The target was a bacterial 4Fe4S-binding SPASM domain-containing protein.

Target sequence: MSRRPPCAGLWNTPMVHVDGDLTTCCLDEHLENRLGNLREHSLAELWEGETIQRWRLAQVEGRFEDSGPLCTRCNWQSAGAYPPDKVQAWLRRFRDRHGS

Starting nanobody, numbered sequentially along the chain: QVQLVESGGGLVRTGGSLRLSCAASGSSDIFLNMKWYRQAPGLQREWIATIYLSGPVKYASSVEGRFTGSRENEETVYLYLNNLEPEDTAVYYCEVFALKKYRDYWGQGTQVTVSS

Computed backbone of the complex, before any changes:
């Protein structure tokens, strides 16, 4: 096992706790990957916000220590991977938005 | 096909400096991480730096402070070798992760020789 892939949860799993707190992982019991609260911000605002985009880029590049705090201790070999073709498409959109 | 070409190696005296270059070329791809390794005779290949497309550079503790990596663009990185010692004598290799192919590619290496 050589390369840790980006976690699918950062794209596919907007998890909302009972008080409206948004995180990236169903295993985030202590809200280490908290993005904000849906009583204060829309889902689109948080799920497309600067914090999660920074975390996504870090995982795409394999810089997991620079991603969500929970992810540094994750049993990632048991987690779902974001597929390479979707990583590729996301990265192109990200660079178009930030690199002109 | 993806190709990597290292250059800039040579013979230098202890305390000298060199700049190594690595250029990736070939089919249309997205080159993410570009890494520098070195291999001295009889030793295992040693990771020395990773230069990310987004800008960060990470170094092995053995070279931090003496070596500096930089990235000109998606395809080209440099490694500045300063305060060279005989123990830095090695073949220096570049590696790139190509996102579409989802694999790593290696160059042929460039020889750095540091004389006393």
């Amino acid at each position: 096992m050589s390369r840790r892939p980006p976690c699918a949860g950062l794209w596919n799993t907007p998890m909302v706790h009972v008080d409206g707190d948004l995180t990236t992982c169903c295993l985030d019991e202590h809200l280490e990957n908290r993005l904000g609260n849906l009583r204060e911000h829309s889902l689109a605002e948080l799920w497309e916000g600067e914090t999660i985009q920074r975390w996504r880029l870090a995982q795409v590049e394999g810089r997991f220590e620079d991603s969500g705090p929970l992810c540094t201790r994750c049993n990632w070999q048991s987690a779902g991977a974001y597929p390479p073709d979707k990583v590729q498409a996301w990265l192109r959109r990200f660079r178009d938005r930030h690199g002109s | 096909q993806v190709q990597l070409v290292e250059s800039g190696g040579g013979l230098v005296r202890t305390g000298g400096s060199l700049r190594l270059s690595c250029a990736a070329s070939g089919s249309s791809d997205i080159f993410l991480n570009m890494k520098w390794y070195r291999q001295a005779p009889g030793l295992q290949r040693e990771w020395i730096a990773t230069i990310y497309l987004s800008g960060p550079v990470k170094y092995a503790s053995s070279v931090e402070g003496r070596f500096t990596g930089s990235r000109e663009n998606e395809e080209t990185v440099y490694l500045y070798l300063n305060n060279l010692e005989p123990e830095d004598t090695a073949v220096y290799y570049c590696e790139v992760f190509a996102l579409k192919k989802y694999r790593d590619y290696w160059g042929q290496g460039t020889q750095v020789t540091v004389s006393s």

Every structure and binding outcome here was computed, and none was measured.

## Mutant 1: I30M, S54L, P56A, L99W

The starting nanobody was the first template. Its S54 hydrogen-bonded to target E61 and R63, P56 rested against target R63, L99 lay on target V87 and Q88, and I30 grazed the target helix around L91. The mutant was predicted to bind far less tightly than the template and could not be placed reliably. Losing the serine hydroxyl or crowding position 99 could have contributed, but neither was tested alone.

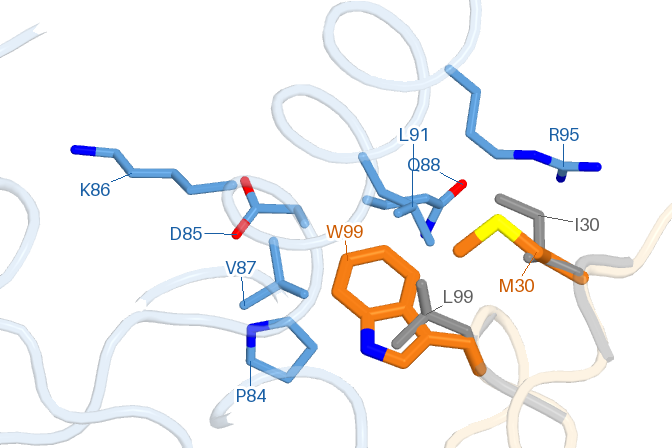
L99W and I30M laid onto the template's pose near target V87, Q88 and L91, with old side chains gray, new ones orange and target residues blue. The close-ups each come from a single predicted structure, whose polar contacts are dashed; the text follows the consensus of the predictions, so the two can differ.

## Mutant 2: L32A, N33L, K100L

Binder L32 brushed target V60 and L91, and N33 hydrogen-bonded to the backbone of target E61. Binder K100 touched target Q88, close to the like charge of R92. Together, the substitutions severely compromised predicted affinity. No convincing complex emerged. Leucine cannot make asparagine's side-chain hydrogen bond, which was one possible cause.

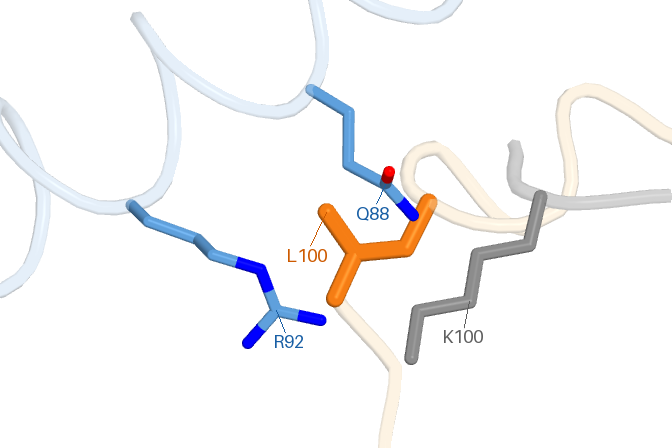
K100L beside target Q88 and R92.

## Mutant 3: L53N, K58R, K100W

The backbone of binder L53 hydrogen-bonded to target E61, K58 formed a salt bridge with target E65, and K100 met target Q88. In modelled binding, this mutant was greatly impaired. Its placement was too uncertain to explain why, or to show whether arginine, though still positive, preserved the salt bridge.

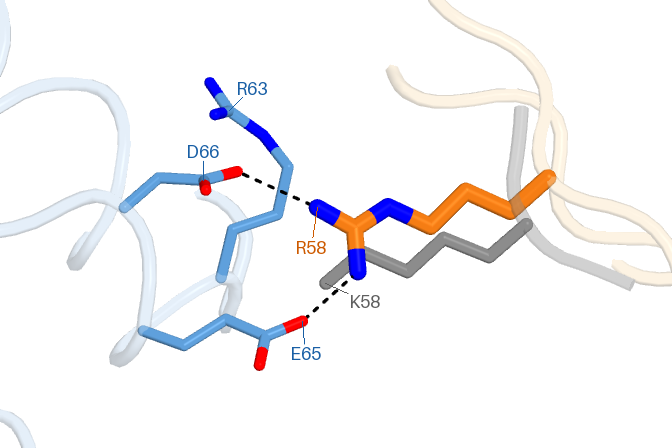
K58R near target R63, E65 and D66.

## Mutant 4: K100L

This substitution removed only the binder lysine that lay against target Q88 and near R92. Against the template, the prediction was stronger binding.

Binder L100 packed against target P84 as well as Q88. Binder L32, L53 and L99 gained contacts with target V60, R95 and P84, respectively, although D104 lost its salt bridge to target R3. Leucine probably relieved charge repulsion while offering a nonpolar surface to the proline ring. This mutant became the template.

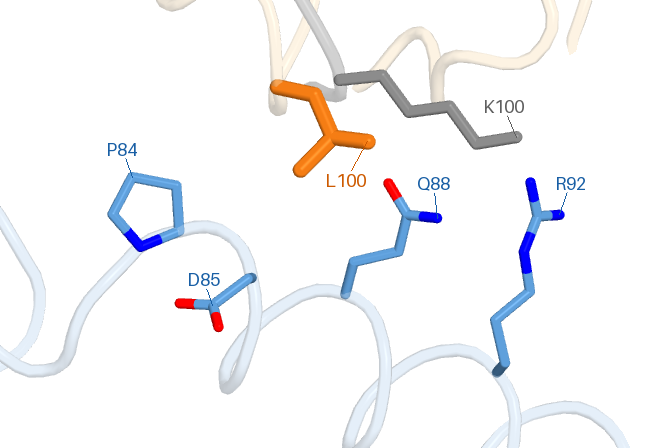
K100L with target P84, D85, Q88 and R92.

## Mutant 5: N33R, P56W, L99I, Y102S

In the new template, binder N33 bonded to the backbone of target E61, and P56 grazed target R63. Binder L99 covered target P84, V87 and Q88, with Y102 also on that proline. The computed verdict was a much poorer binder. With no reliable pose, the cause stayed unclear, though arginine and tryptophan both demanded more room than the residues they replaced.

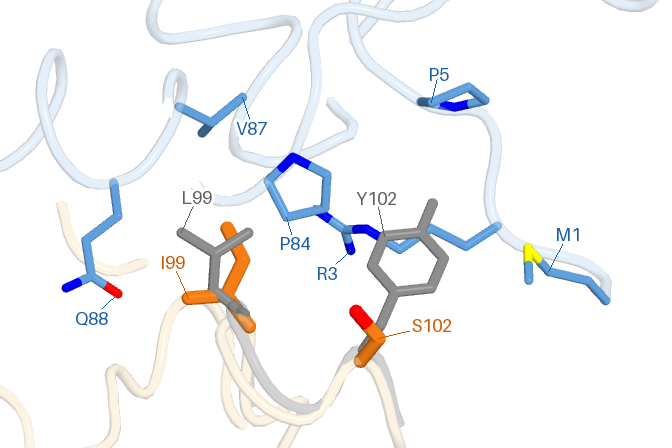
L99I and Y102S laid onto the template's pose near target R3, P84, V87 and Q88.

## Mutant 6: D29T, Y52N, L53Q, F97W

Binder D29 skimmed target Q88 and R92, Y52 lay against target E61 and R63, L53 contacted target E61 and R95, and F97 met target R3. What followed from these substitutions was a large predicted impairment. No trustworthy pose was found. Replacing tyrosine and leucine with polar amides may have removed useful packing surface from CDR2, the second binding loop.

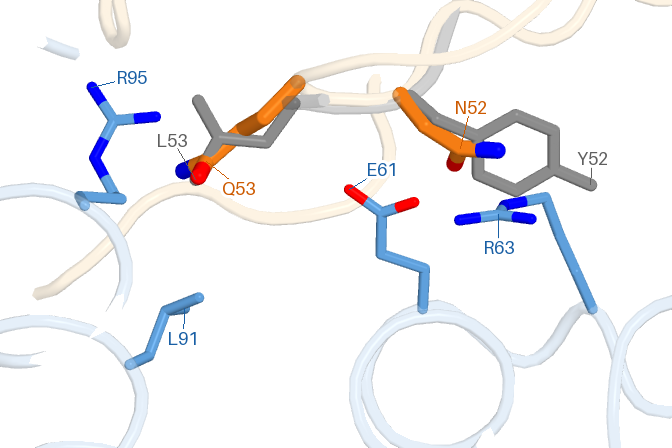
L53Q and Y52N laid onto the template's pose beside target E61, R63 and R95.

## Mutant 7: L53I

Binder L53 leaned on target R95 and bonded through its backbone to target E61. The L53I mutant was expected to bind less tightly than the template. Isoleucine kept both contacts and added packing against target E61, but neighbouring binder S54 lost its hydrogen bond to target R63. Isoleucine branches closer to the backbone than leucine does, which may have nudged the loop.

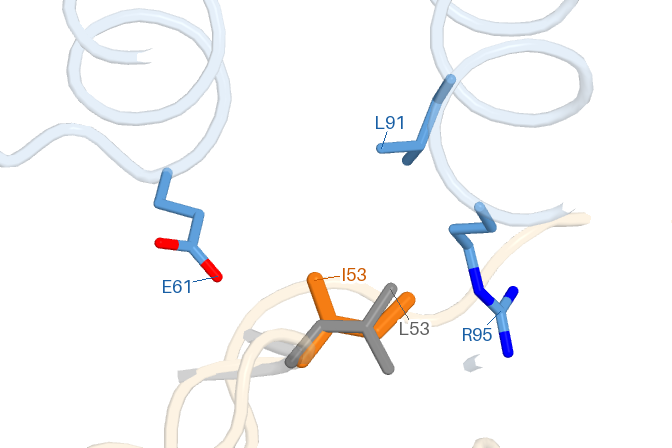
L53I with target E61, L91 and R95.

## Mutant 8: L99Y

Binder L99 sat against P84, V87 and Q88 on a target helix. Introducing tyrosine compromised the computed affinity. Of those partners, Y99 retained only V87. Binder L53 also left target R95, although D104 regained its salt bridge to target R3. The long, flat ring probably fitted this patch less well than leucine.

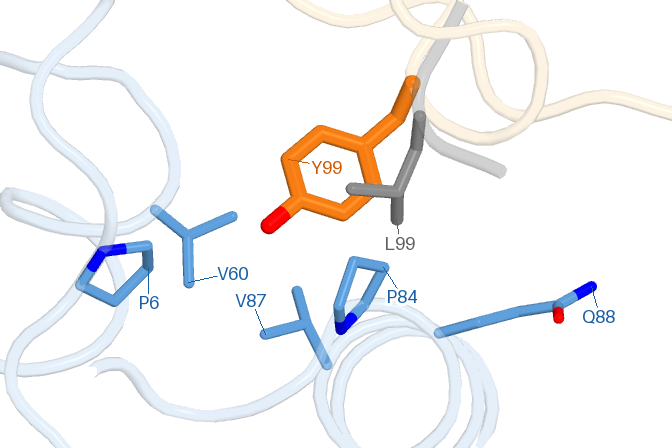
L99Y near target V60, P84, V87 and Q88.

## Mutant 9: L32W, L99V, Y102M

Binder L32 touched target V60, L99 spanned target P84, V87 and Q88, and Y102 also met target P84. Predicted binding was badly impaired. The mutant had no dependable pose, so contacts offered no explanation. All three replacements were hydrophobic, suggesting that nonpolar character alone was not enough without a suitable shape.

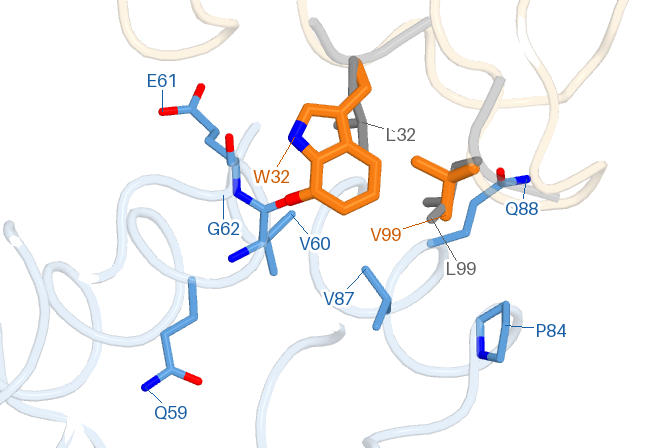
L99V and L32W near target V60, E61, P84 and V87.

## Mutant 10: S28D, N33L, L53I

The backbone of binder S28 hydrogen-bonded to target R92. Binder N33 and L53 both bonded to target E61, and L53 also touched target R95. Relative to the template, modelled binding was far weaker.

Binder D28 merely grazed target Q88, and L33 rested on target E61 without a hydrogen bond. Binder I53 stayed on target E61, while E74 took over the packing against target R95. As with L53I alone, binder S54 lost its bond to target R63. The accumulated loss of hydrogen bonds was a plausible cause.

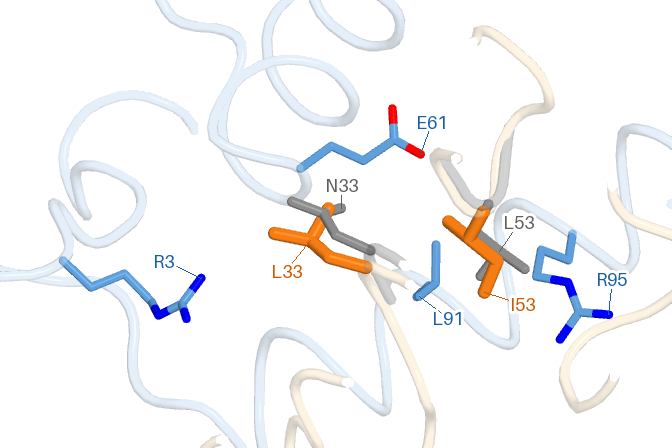
L53I and N33L with target R3, E61 and R95.

## Mutant 11: S28D

Only binder S28, whose backbone bonded to target R92, was replaced. The predicted verdict was a roughly equivalent binder, and the template was kept. Aspartate lost that bond and only brushed target Q88 and R92. The bond therefore seemed dispensable, pointing to the other two substitutions as the likelier trouble in mutant 10.

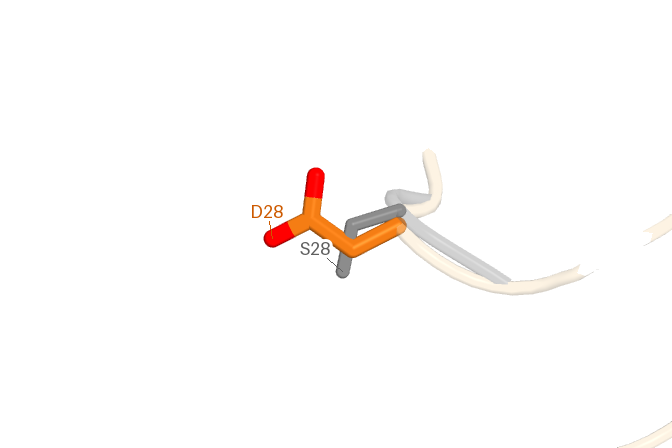
S28D, with no target residue close enough to be drawn.

## Mutant 12: N33D, Y102G, D104Y

Binder N33 bonded to the backbone of target E61, Y102 lay on target P84, and D104 had no persistent partner. These changes brought a predicted enhancement of binding.

Binder D33 now formed a salt bridge with target R3, and Y104 packed against the same arginine, while G102 made no lasting contact. Binder K58 gained packing on target E65, but L53 lost its bond to target E61 and its packing on R95, and S54 left target L57. Giving the arginine both a negative charge and an aromatic neighbour may have outweighed those losses. All three substitutions entered the template.

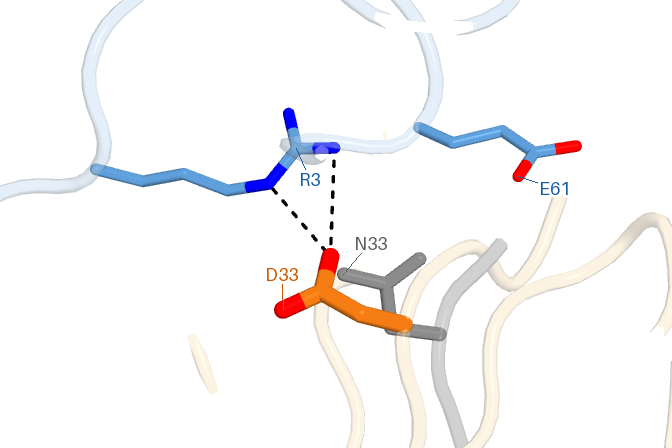
N33D with target R3 and E61.

## Mutant 13: S28D, F97G, L99I

Binder S28 now only skimmed target Q88, F97 pressed on target R3, and L99 covered target P84, V87 and Q88. The mutant was predicted to bind less tightly than the template.

Binder D28 and I99 kept their predecessors' contacts, whereas G97 scarcely reached target R3. Binder K58 gained a salt bridge to target D66, and G102 and Y104 formed backbone hydrogen bonds with target R3 and M1, respectively. Losing the phenyl ring may have cost more in this setting, but the contacts did not clearly explain the decline.

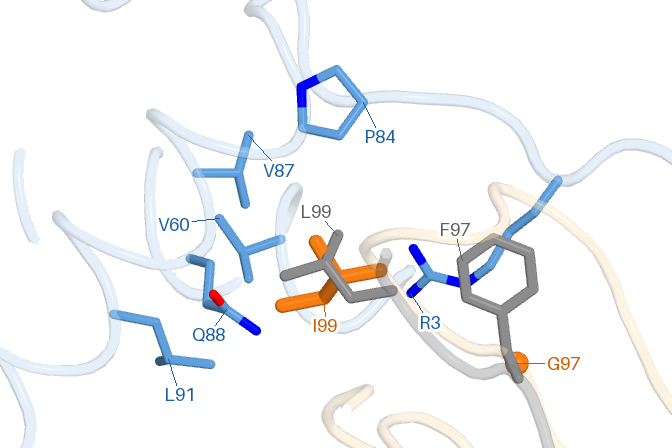
L99I and F97G near target R3, P84, V87 and Q88.

## Mutant 14: L32A

This substitution shortened the binder leucine resting on target V60. Introduced alone, it reduced predicted affinity. Alanine made only glancing contact with target R3, V60 and E61, and binder L99 lost its packing on target P84 and Q88. Binder S28 gained backbone bonds to target Q88 and R92, and L100 reached target D85. In this template, the larger side chain may have helped seat CDR3, the third binding loop.

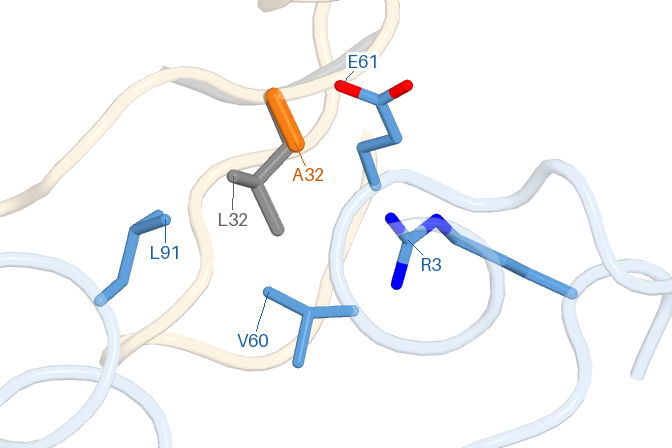
L32A with target R3, V60, E61 and L91.

## Mutant 15: D33N, A98S, L100E

Binder D33 held the salt bridge to target R3, A98 had no regular partner, and L100 lay on target P84 and Q88. Computed binding was severely impaired, with no credible pose. Neutralizing the aspartate and putting a charge back at position 100 were both plausible causes, though their effects could not be separated.

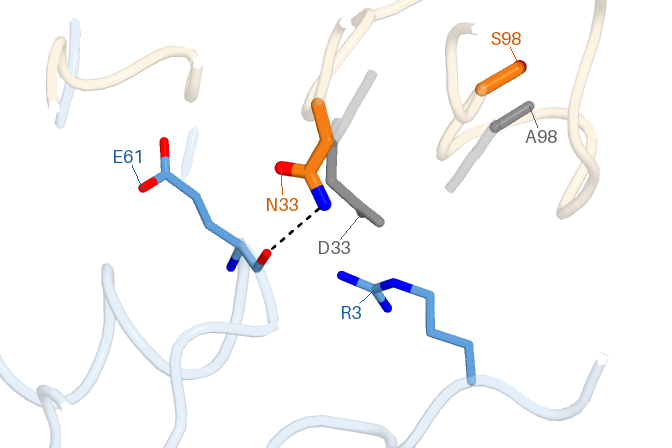
D33N and A98S near target R3 and E61.

## Mutant 16: L32A, P56I, F97G, L99I

Binder L32, P56 and F97 touched target V60, R63 and R3, respectively, and L99 covered target P84, V87 and Q88. Compared with the template, predicted binding was stronger.

Binder A32 settled on target E61, I56 lay against target R63, G97 grazed target R3, and I99 kept only target V87. Binder L53 recovered its backbone bond to target E61, while K58 added packing on target R63 and a salt bridge to D66.

Three of these substitutions had appeared in mutants predicted to be weaker. P56I may have made the difference, or shrinking positions 32 and 97 together may have let the binder settle differently, but no mutant isolated either effect. All four were carried forward.

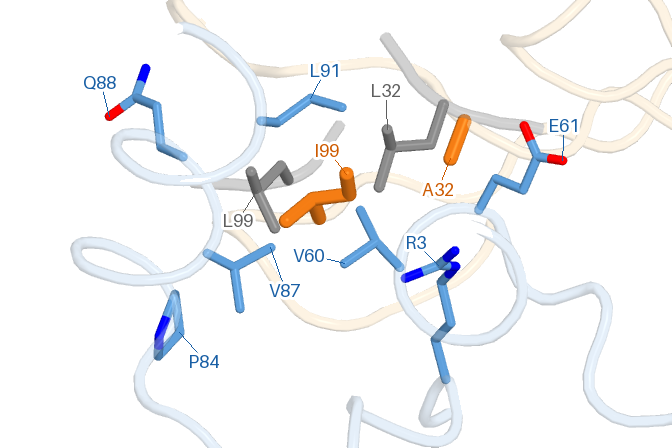
L99I and L32A near target V60, E61 and V87.

## Mutant 17: Y52R, S54H, L100T, R103Q

Binder Y52 lay against target E61 and R63, and S54 hydrogen-bonded to that glutamate. Binder L100 met target P84 and Q88, while R103 brushed the target's first three residues. The modelled verdict was a greatly impaired binder that could not be positioned with confidence. A positive charge near target R63 or added bulk at binder position 54 might have disrupted CDR2.

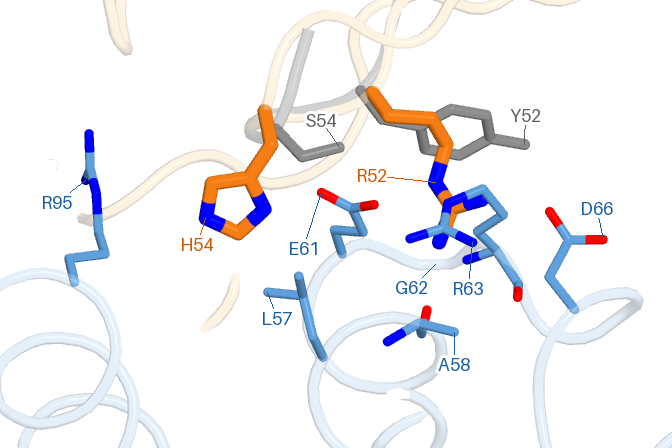
Y52R and S54H laid onto the template's pose near target E61, R63 and D66.

## The final design and what the target favored

The best design was mutant 16, predicted to bind far better than the start and modelled with a confident interface. It carried L32A, N33D, P56I, F97G, L99I, K100L, Y102G and D104Y.

Final sequence: QVQLVESGGGLVRTGGSLRLSCAASGSSDIFADMKWYRQAPGLQREWIATIYLSGIVKYASSVEGRFTGSRENEETVYLYLNNLEPEDTAVYYCEVGAILKGRYYWGQGTQVTVSS

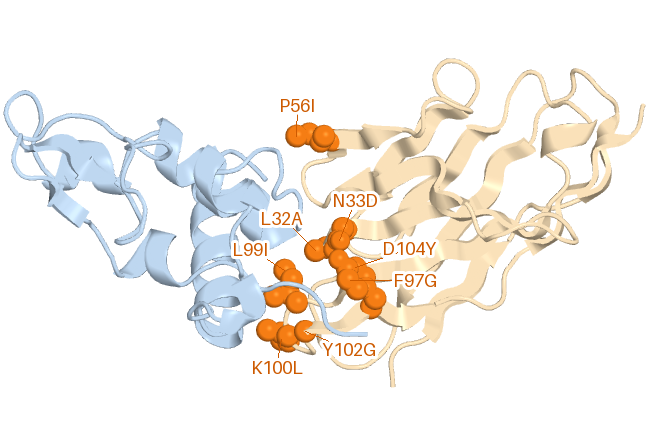
The final complex, with the target pale blue, the binder pale orange and side chains that differ from the start as orange spheres.

Around target R3, the predictions favored an acidic binder residue at 33 together with glycine at 102 and tyrosine at 104. These supplied a salt bridge, aromatic packing and backbone hydrogen bonds to target R3 and M1.

Along target E61 to D66, the favored binder had aromatic Y52, leucine rather than isoleucine at 53, small hydrogen-bonding S54, nonpolar I56 and positive K58. On the target helix from P84 to R95, it placed aliphatic I30, I99 and L100, with framework E74 pairing with target R95. Leucine at 100 was the only predicted gain traced to a single substitution.

The predictions argued against tyrosine at binder position 99 and lysine at 100 and, less directly, against glutamate at 100 or replacing Y52 or S54. Small residues at 32 and 97 were favored only together, alongside I56 and I99, so those four were best treated as a set.